# A nanobody against an integron gene cassette protein

The nanobody covers a mostly helical surface of an integron gene cassette protein from Burkholderia. That surface combines a run of aspartates, exposed aromatic rings and a few basic side chains. All structures and binding outcomes here are computed, and none has been measured.

Target sequence: MCRRAIGAVHREGAAMMHAHLLEMDASLSAPGFFDFLADLDCDRALDSRDAEPFDAQWMASFDEIDGDPGAVLDRPAVDALREKAFKLAFGASGHAGVAACVSDDIELIARSRLSGRTDGWPTSVLWNAYRSGRFPC

Starting nanobody: QVQLVETGGGLVQPGGSLRLSCTASGFDFKDYPNTWYRQAPGKQRELVAVINRHTNRTNYTDSVRGRFTISRDNTKNMVYLQMNSLKPEDTAVYYCNVDKDDSWGQGTQVTVSS

Structure prediction before any mutation:
Amino acid sequence: MCRRAIGAVHREGAAMMHAHLLEMDASLSAPGFFDFLADLDCDRALDSRDAEPFDAQWMASFDEIDGDPGAVLDRPAVDALREKAFKLAFGASGHAGVAACVSDDIELIARSRLSGRTDGWPTSVLWNAYRSGRFPC
Amino acid sequence: QVQLVETGGGLVQPGGSLRLSCTASGFDFKDYPNTWYRQAPGKQRELVAVINRHTNRTNYTDSVRGRFTISRDNTKNMVYLQMNSLKPEDTAVYYCNVDKDDSWGQGTQVTVSS
């Protein structure tokens, strides 16, 4: 079956060991990475993300990545990373909507990096905001 | 006034299935992330599942991943929780919410017992 040919051998390929995903995982795993979410005005932050120009930039980045076959490599690793981010952000914020946004951002950043777009908007705005202790909005 | 009504609970044997429904008045579910919570006797209310507003991506607490599925029907303004492979530890009152204000419905009781 196709599932077995994909799972055991090819899953251990370069995408599982990709330095950008390992770097992101290490950052997310650092103690207190999402501590800044504890003081967030969650409703205001979510409203700001729905406003222009943030909303349009996010969707444009998503559409660009969604059309790139390289961005689907190692989906289990990307899914694991977004799940970790959701749990940590929910633990820090107590807000499912904020945690949902964080998980979507982490997936977009990861897929952007896997496709070779390390200098684009997901890194320059989203990842840099998180690394600086700020919620992107 | 915002009101949330949960339905679909009941008594079911371990391994069984239930489908919970949530209806709302005073707002549209499509304008918010939609969340299911549960509360067992003597425990704090805990997150079960969320569906994102824009992407429809979902997230689940570990204990239900692979067994429960959250979904939304914007044409009916309804949110659902499909619960499969139910276990006794899933016994709780289940609530839907949008995490915007502190407004809660009465919830719907799910009891998993032989």

Numbering is sequential along each chain, with no antibody scheme. At the start, the binder's CDR2 loop reaches target Asp50, Trp58, Phe86 and Asp104, while CDR3 meets target His95 and Ala96. Every swap is in the binder, and each step is compared with the reference, meaning the best design so far.

## CDR2 and its neighbours

Step 1 evaluates Arg53→Lys and Thr55→Ser. This binder is predicted to bind about as strongly as the reference, which stays. Lys53 keeps the salt bridge to target Asp50 and adds Asp55. Ser55 retains a hydroxyl to hydrogen-bond with target Asp104, while its packing moves from target Trp58 to Phe62. Both swaps largely preserve the chemistry.

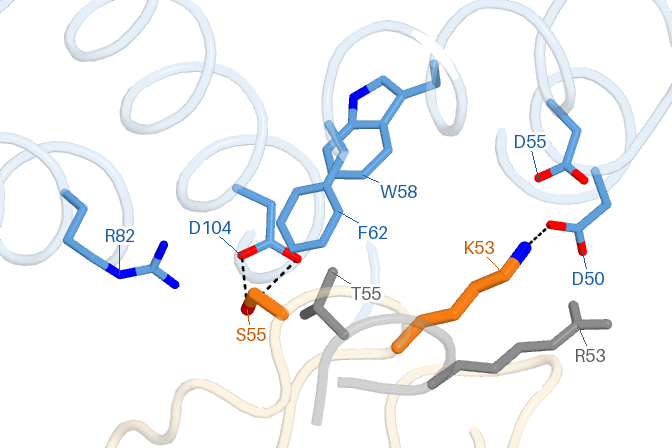
Arg53→Lys and Thr55→Ser, with old side chains gray, new ones orange, and target residues including Asp50, Asp55, Phe62 and Asp104 blue. These views use one predicted model apiece and draw its polar contacts as dashes; a bond that most other predictions lack is treated as absent in the text.

In step 2, predicted binding improves after Asn52→Ser and Arg53→Lys, and both carry forward. Ser52 gives up asparagine's contacts with target Ala100 but keeps the hydrogen bond to Asp104, and Lys53 still pairs with target Asp50. Binder Val50 now reaches target Ala100, and binder His54 meets target Trp58. The smaller serine may let the loop settle closer.

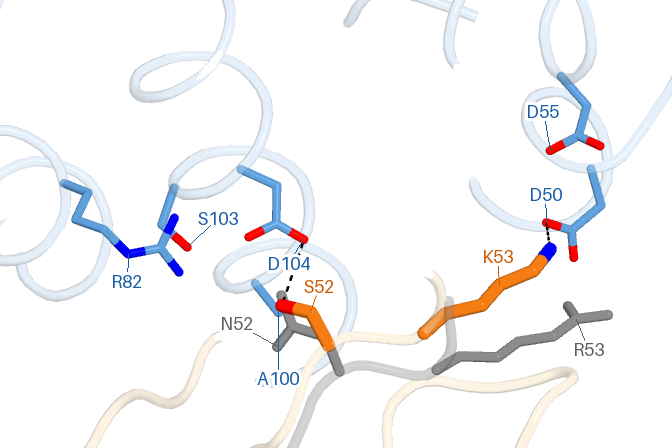
Asn52→Ser and Arg53→Lys near target Asp50, Ala100 and Asp104.

Step 3, Lys53→Leu with Thr55→Asn, is predicted to disfavor complex formation. Leucine cannot keep the salt bridge to target Asp50 and only grazes Asp104. Asn55 touches target Phe62, whereas threonine also touches Trp58. Losing either the charge pair or the aromatic contact could account for the drop.

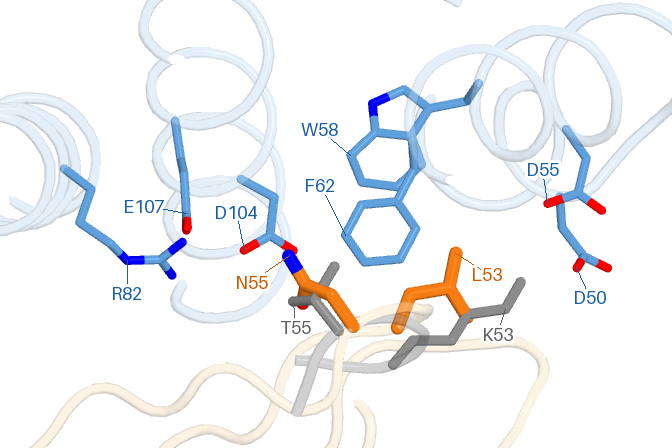
Lys53→Leu and Thr55→Asn near target Asp50, Trp58, Phe62 and Asp104.

Step 4 assesses the Pro33→Val, Asn59→Asp variant, whose modelled binding is on par with the reference, so neither swap is kept. Val33 adds target Ala100 to the existing Gly97 contact. Asp59 keeps contact with target Phe86 and Ser103 and gains a salt bridge to Arg82. Packing lost at binder Val50, His54 and Asp99 may offset these gains.

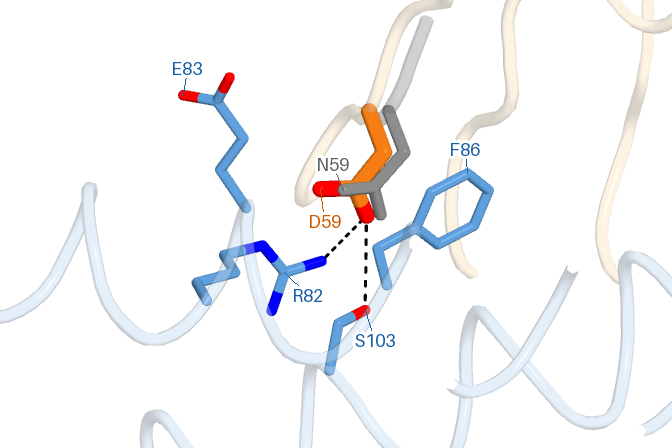
Asn59→Asp near target Arg82, Phe86 and Ser103.

With His54→Arg and Asp102→Lys in step 5, predicted binding improves, giving a new reference. Histidine hydrogen-bonds to target Asp55 and rests on Trp58 and Met59. Arginine keeps that packing, forms salt bridges with target Asp50 and Asp55, and hydrogen-bonds to the backbone of target Arg49. Its long stem and charged tip suit a hydrophobic patch edged by acids. Binder position 102 has no lasting contact before or after, though its charge reversal could help from a distance.

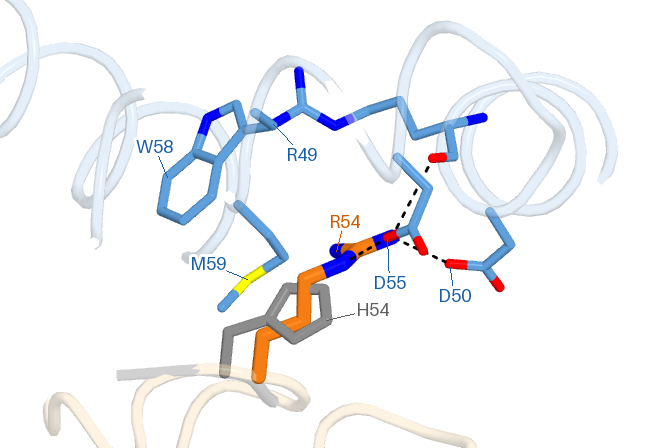
His54→Arg among target Arg49, Asp50, Asp55, Trp58 and Met59.

Carrying Ser52→Tyr and Thr58→Arg in step 6, the binder is predicted to bind far worse than the reference. Tyr52 spreads over target Arg82, Phe86 and Ala100, and hydrogen-bonds to Ser103 instead of Asp104. Binder Val50 loses target Ala100 and binder Asn59 loses its bond to target Ser103, which suggests crowding. Arg58 also lacks threonine's backbone hydrogen bond to target Arg82.

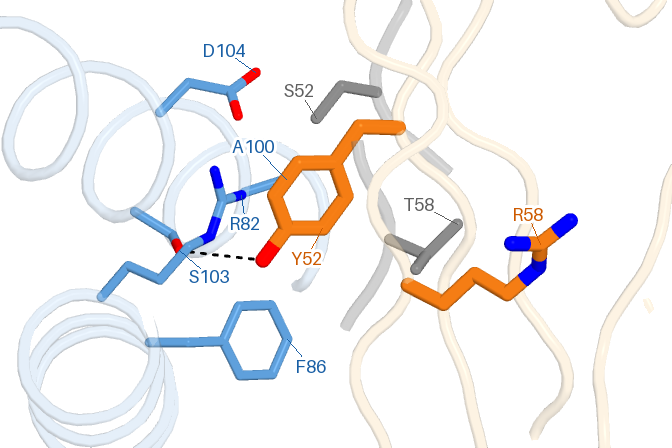
Ser52→Tyr and Thr58→Arg near target Arg82, Phe86, Ser103 and Asp104.

Step 7 evaluates Val50→Phe, Arg54→Tyr and Asn59→Asp, and computed binding is much weaker. Tyr54 still lies against target Trp58 and Met59 but cannot replace arginine's salt bridges. Phe50 keeps target Phe86 and Ala100 but loses Ala96. Asp59, tolerated in step 4, now leaves target Phe86 and Ser103 and only brushes Glu83, so its contacts seem to depend on its neighbours.

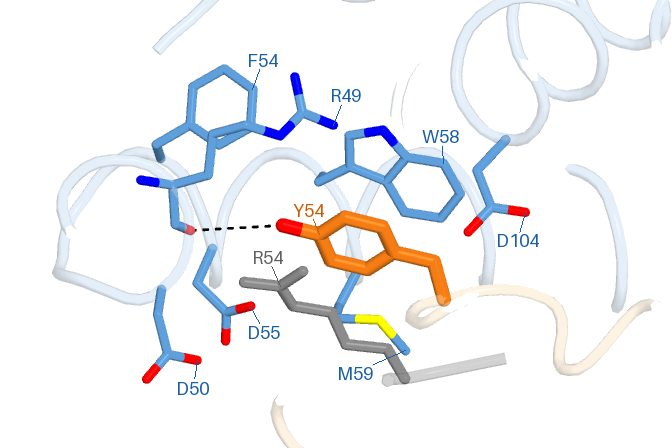
Arg54→Tyr near target Asp50, Asp55, Trp58, Met59 and Asp104.

In step 8, predicted binding falls sharply after Asp31→Ser and Thr55→Gly. The variant cannot be placed reliably on the target, so its contacts are unknown. In the reference, binder Asp31 has no stable partner, while Thr55 sits against target Trp58 and Phe62. Glycine would remove that side chain and might loosen the loop.

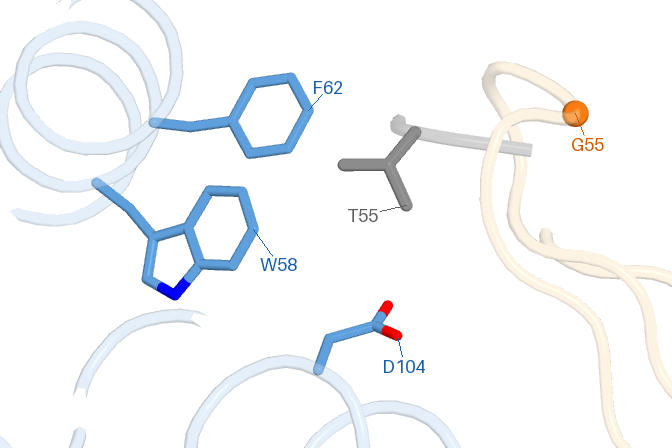
Thr55→Gly laid onto the earlier design's pose, beside target Trp58, Phe62 and Asp104.

## CDR3 at the target's His95, alongside CDR2

Step 9, Ser52→Arg with Asp99→Arg, is expected to disfavor binding. Binder Asp99 nestles against target His95 and Ala96 and hydrogen-bonds to the backbone of Ala96 and Gly97, whereas Arg99 holds no contact. Arg52 gains a salt bridge to target Asp104, but binder Val50 loses target Ala100. Even on this acidic target, positive charge appears to need the right position.

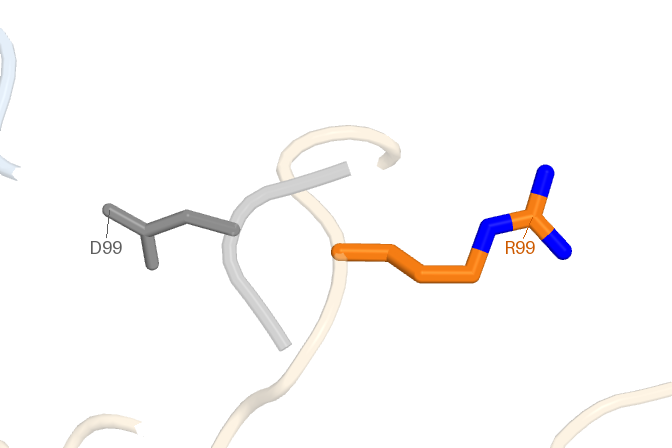
Asp99→Arg with the old binder laid onto the new pose and no target residue close enough to draw.

Step 10 assesses the Ser52→Asn, Asp99→Ser variant, whose modelled binding is weaker than the reference's. Ser99 retains only the hydrogen bond to the backbone of target Gly97. Asn52 recovers its original contacts with target Ala100, but binder Val50 loses that residue and binder Arg54 loses its bridge to target Asp50. Either loop could be responsible.

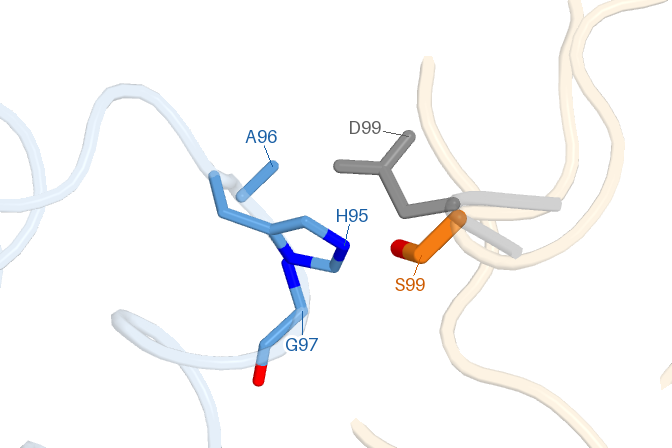
Asp99→Ser beside target His95, Ala96 and Gly97.

With Asn59→Val and Asp99→Tyr in step 11, predicted binding weakens greatly. Val59 stays on target Phe86 but cannot hydrogen-bond to Ser103. Tyr99 covers target His95, Ala96 and Gly97 without aspartate's hydrogen bonds, and binder Arg54 again loses target Asp50. Packing alone seems a poor substitute for these polar contacts.

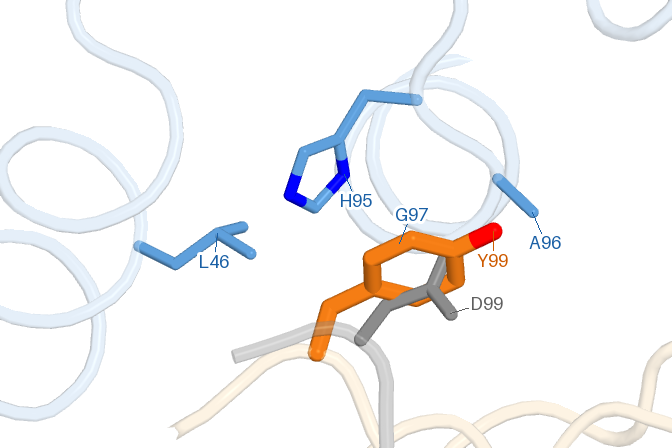
Asp99→Tyr beside target Leu46, His95, Ala96 and Gly97.

## The aromatic patch and the aspartate cluster

Carrying Pro33→Asp, Thr55→Val and Lys100→Arg in step 12, the binder is predicted to bind better and becomes the reference. Lys100 touches target Asp43 and pairs with Asp47. Arginine keeps both, adds a salt bridge to target Asp50, and meets Leu46 through packing and a hydrogen bond to its backbone. Val55, similar to threonine in shape but nonpolar, keeps target Trp58 and Phe62 and adds Asp104. Asp33 only skims target Gly97, where proline rests. Arg100 gains the most visibly, but no variant isolates its contribution.

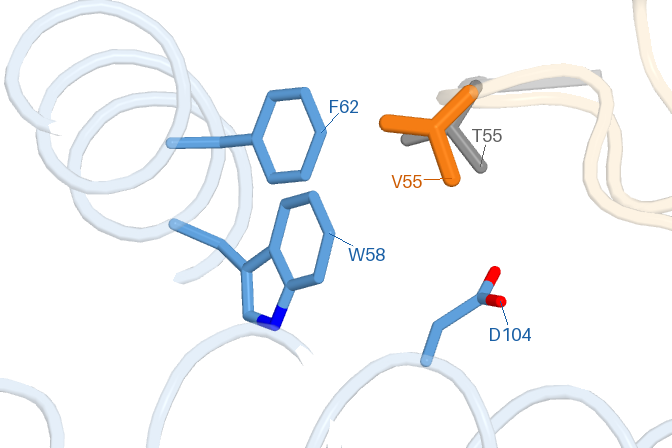
Thr55→Val against target Trp58, Phe62 and Asp104.

Step 13 evaluates Asp33→Phe, Arg54→Trp and Arg57→Gly, and this binder is predicted to bind more weakly. Trp54 keeps the packing on target Trp58 and Met59 but none of arginine's polar bonds. Gly57 removes a positive charge from near target Arg75, Arg82 and Arg111, yet forfeits the salt bridge to Glu107. New packing by Phe33 on target Ala100 and Cys101 apparently cannot compensate.

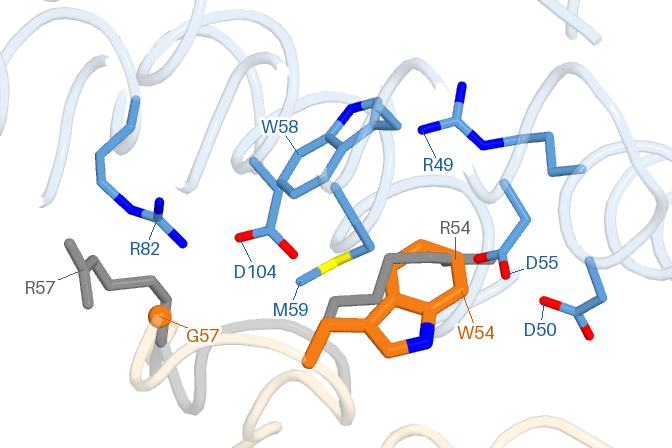
Arg54→Trp and Arg57→Gly near target Asp50, Asp55, Trp58 and Arg82.

In step 14, computed binding is greatly reduced after Arg54→Met and Arg100→Pro. Met54 preserves only the contacts with target Trp58 and Met59, and Pro100 scarcely reaches target Asp43. The salt bridges from both arginines to target Asp47, Asp50 and Asp55 disappear, a plausible cause, and proline may also constrain CDR3.

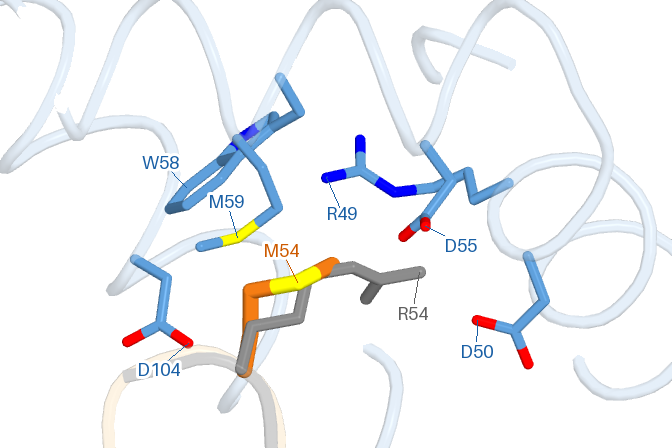
Arg54→Met near target Asp50, Asp55, Trp58 and Met59.

Step 15, Ser52→Thr with Arg100→Trp, is predicted to disfavor complex formation. Trp100 finds no lasting partner, leaving the salt bridges to target Asp47 and Asp50 unreplaced. Thr52 keeps the hydrogen bond to target Asp104 and touches Ala100, which binder Val50 loses. The missing charge looks like the larger change, though threonine's extra methyl may matter too.

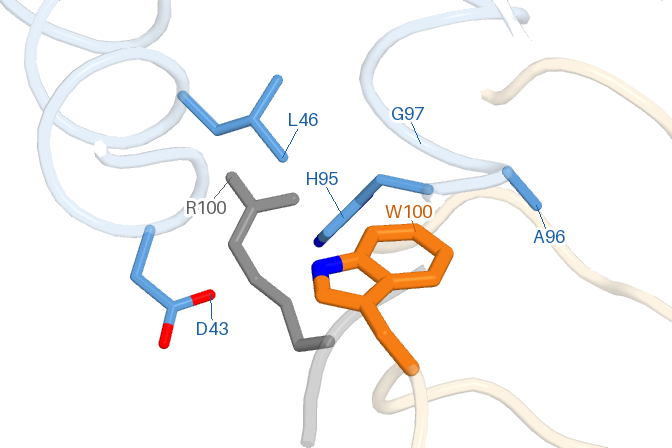
Arg100→Trp with the old binder laid onto the new pose, near target Asp43, Leu46 and His95.

## Around the target's Phe86 and Asp104

Step 16 assesses Val50→His, Ser52→Asn and Val55→Asn, and modelled binding is far weaker than the reference's. His50 still meets target Phe86 and Ala100, adding Ala96, and Asn52 still bonds to target Asp104. Asn55, however, loses all of valine's packing, and binder Arg54 loses target Arg49 and Met59. Polar groups may be costly at the two sites valine fills.

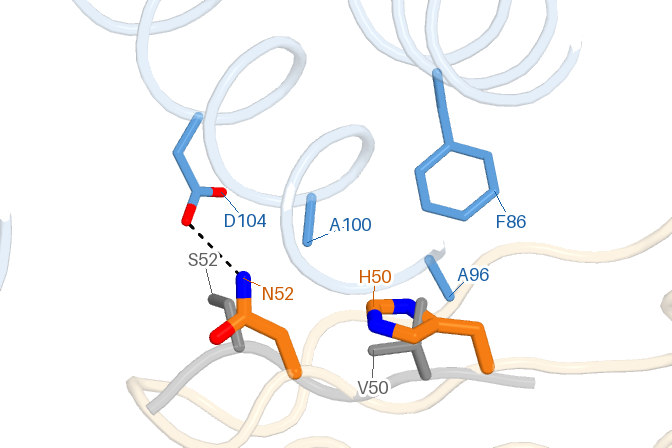
Val50→His and Ser52→Asn near target Phe86, Ala96, Ala100 and Asp104.

With Arg54→Lys, Asn59→Leu and Arg100→Ile in step 17, predicted binding drops steeply. Lys54 keeps target Asp55, Trp58 and Met59 but misses Asp50 and the Arg49 backbone, suggesting that arginine's branched tip offers more than charge. Leu59 trades the hydrogen bond to target Ser103 for packing. Ile100 loses arginine's salt bridges and only brushes target Asp43.

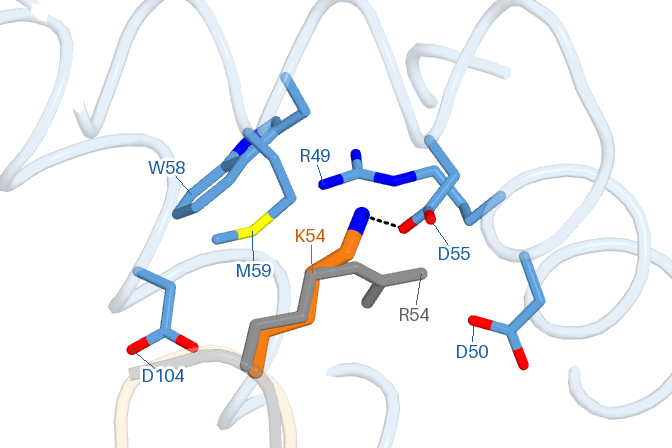
Arg54→Lys near target Arg49, Asp50, Asp55 and Trp58.

Carrying Ser52→Asn and Arg57→Tyr in step 18, the binder is expected to bind worse than the reference. Tyr57 avoids the nearby positive charges and lies against target Trp58 and Phe62, but gives up the salt bridge to target Glu107. Asn52 keeps the bond to target Asp104. Binder Arg54 loses target Arg49, Asp50 and Trp58, so part of the cost may be indirect.

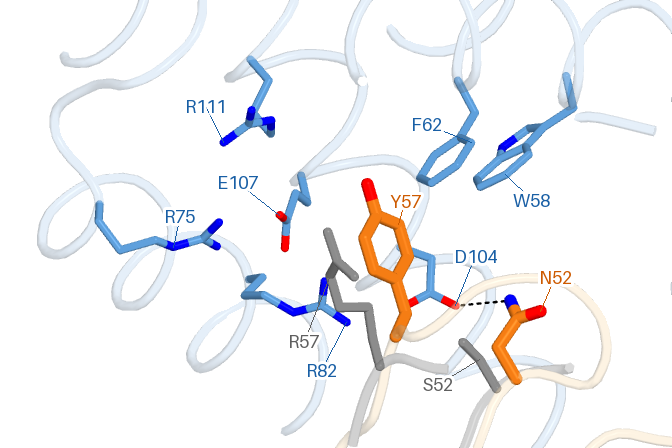
Ser52→Asn and Arg57→Tyr near target Trp58, Phe62, Asp104 and Glu107.

## The whole interface

The best design is the one from step 12, predicted to bind far better than the start, with a confidently modelled interface. It carries Pro33→Asp, Asn52→Ser, Arg53→Lys, His54→Arg, Thr55→Val, Lys100→Arg and Asp102→Lys.

Final nanobody: QVQLVETGGGLVQPGGSLRLSCTASGFDFKDYDNTWYRQAPGKQRELVAVISKRVNRTNYTDSVRGRFTISRDNTKNMVYLQMNSLKPEDTAVYYCNVDRDKSWGQGTQVTVSS

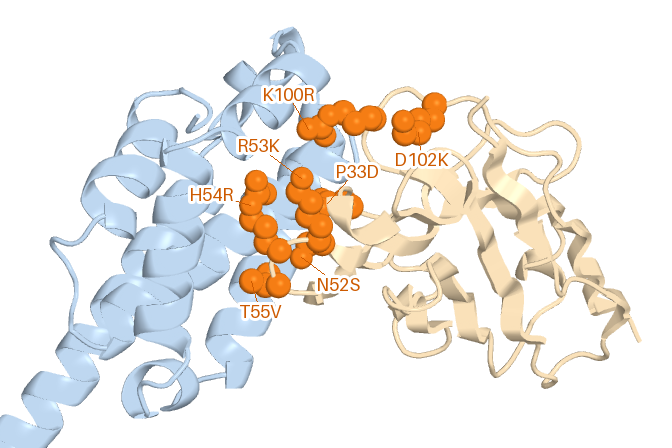
The final complex, with the target pale blue, the binder pale orange and side chains that differ from the start as orange spheres.

Because the swaps come in groups, preferences at single positions are inferences. The predictions favor positive side chains facing target Asp47, Asp50 and Asp55: arginine at binder positions 54 and 100, where it also packs and bonds to backbone, supported by Lys53. They favor compact nonpolar residues on the aromatic rings, with binder Val55 on target Trp58 and Phe62, and binder Val50 and Leu47 on target Phe86.

They also favor small polar contacts: binder Ser52 at target Asp104, binder Asn59 at target Ser103, and binder Asp99 beside target Gly97. Binder Arg57, Asp62 and Arg65 supply further salt bridges, to target Glu107, Lys87 and Glu83 respectively.

The changes to avoid, going by the variants predicted to bind worse, are enlarging binder position 52, removing the positive charge at 53, 54, 57 or 100, putting glycine or asparagine at 55, and trading the polar side chains at 59 or 99 for packing alone.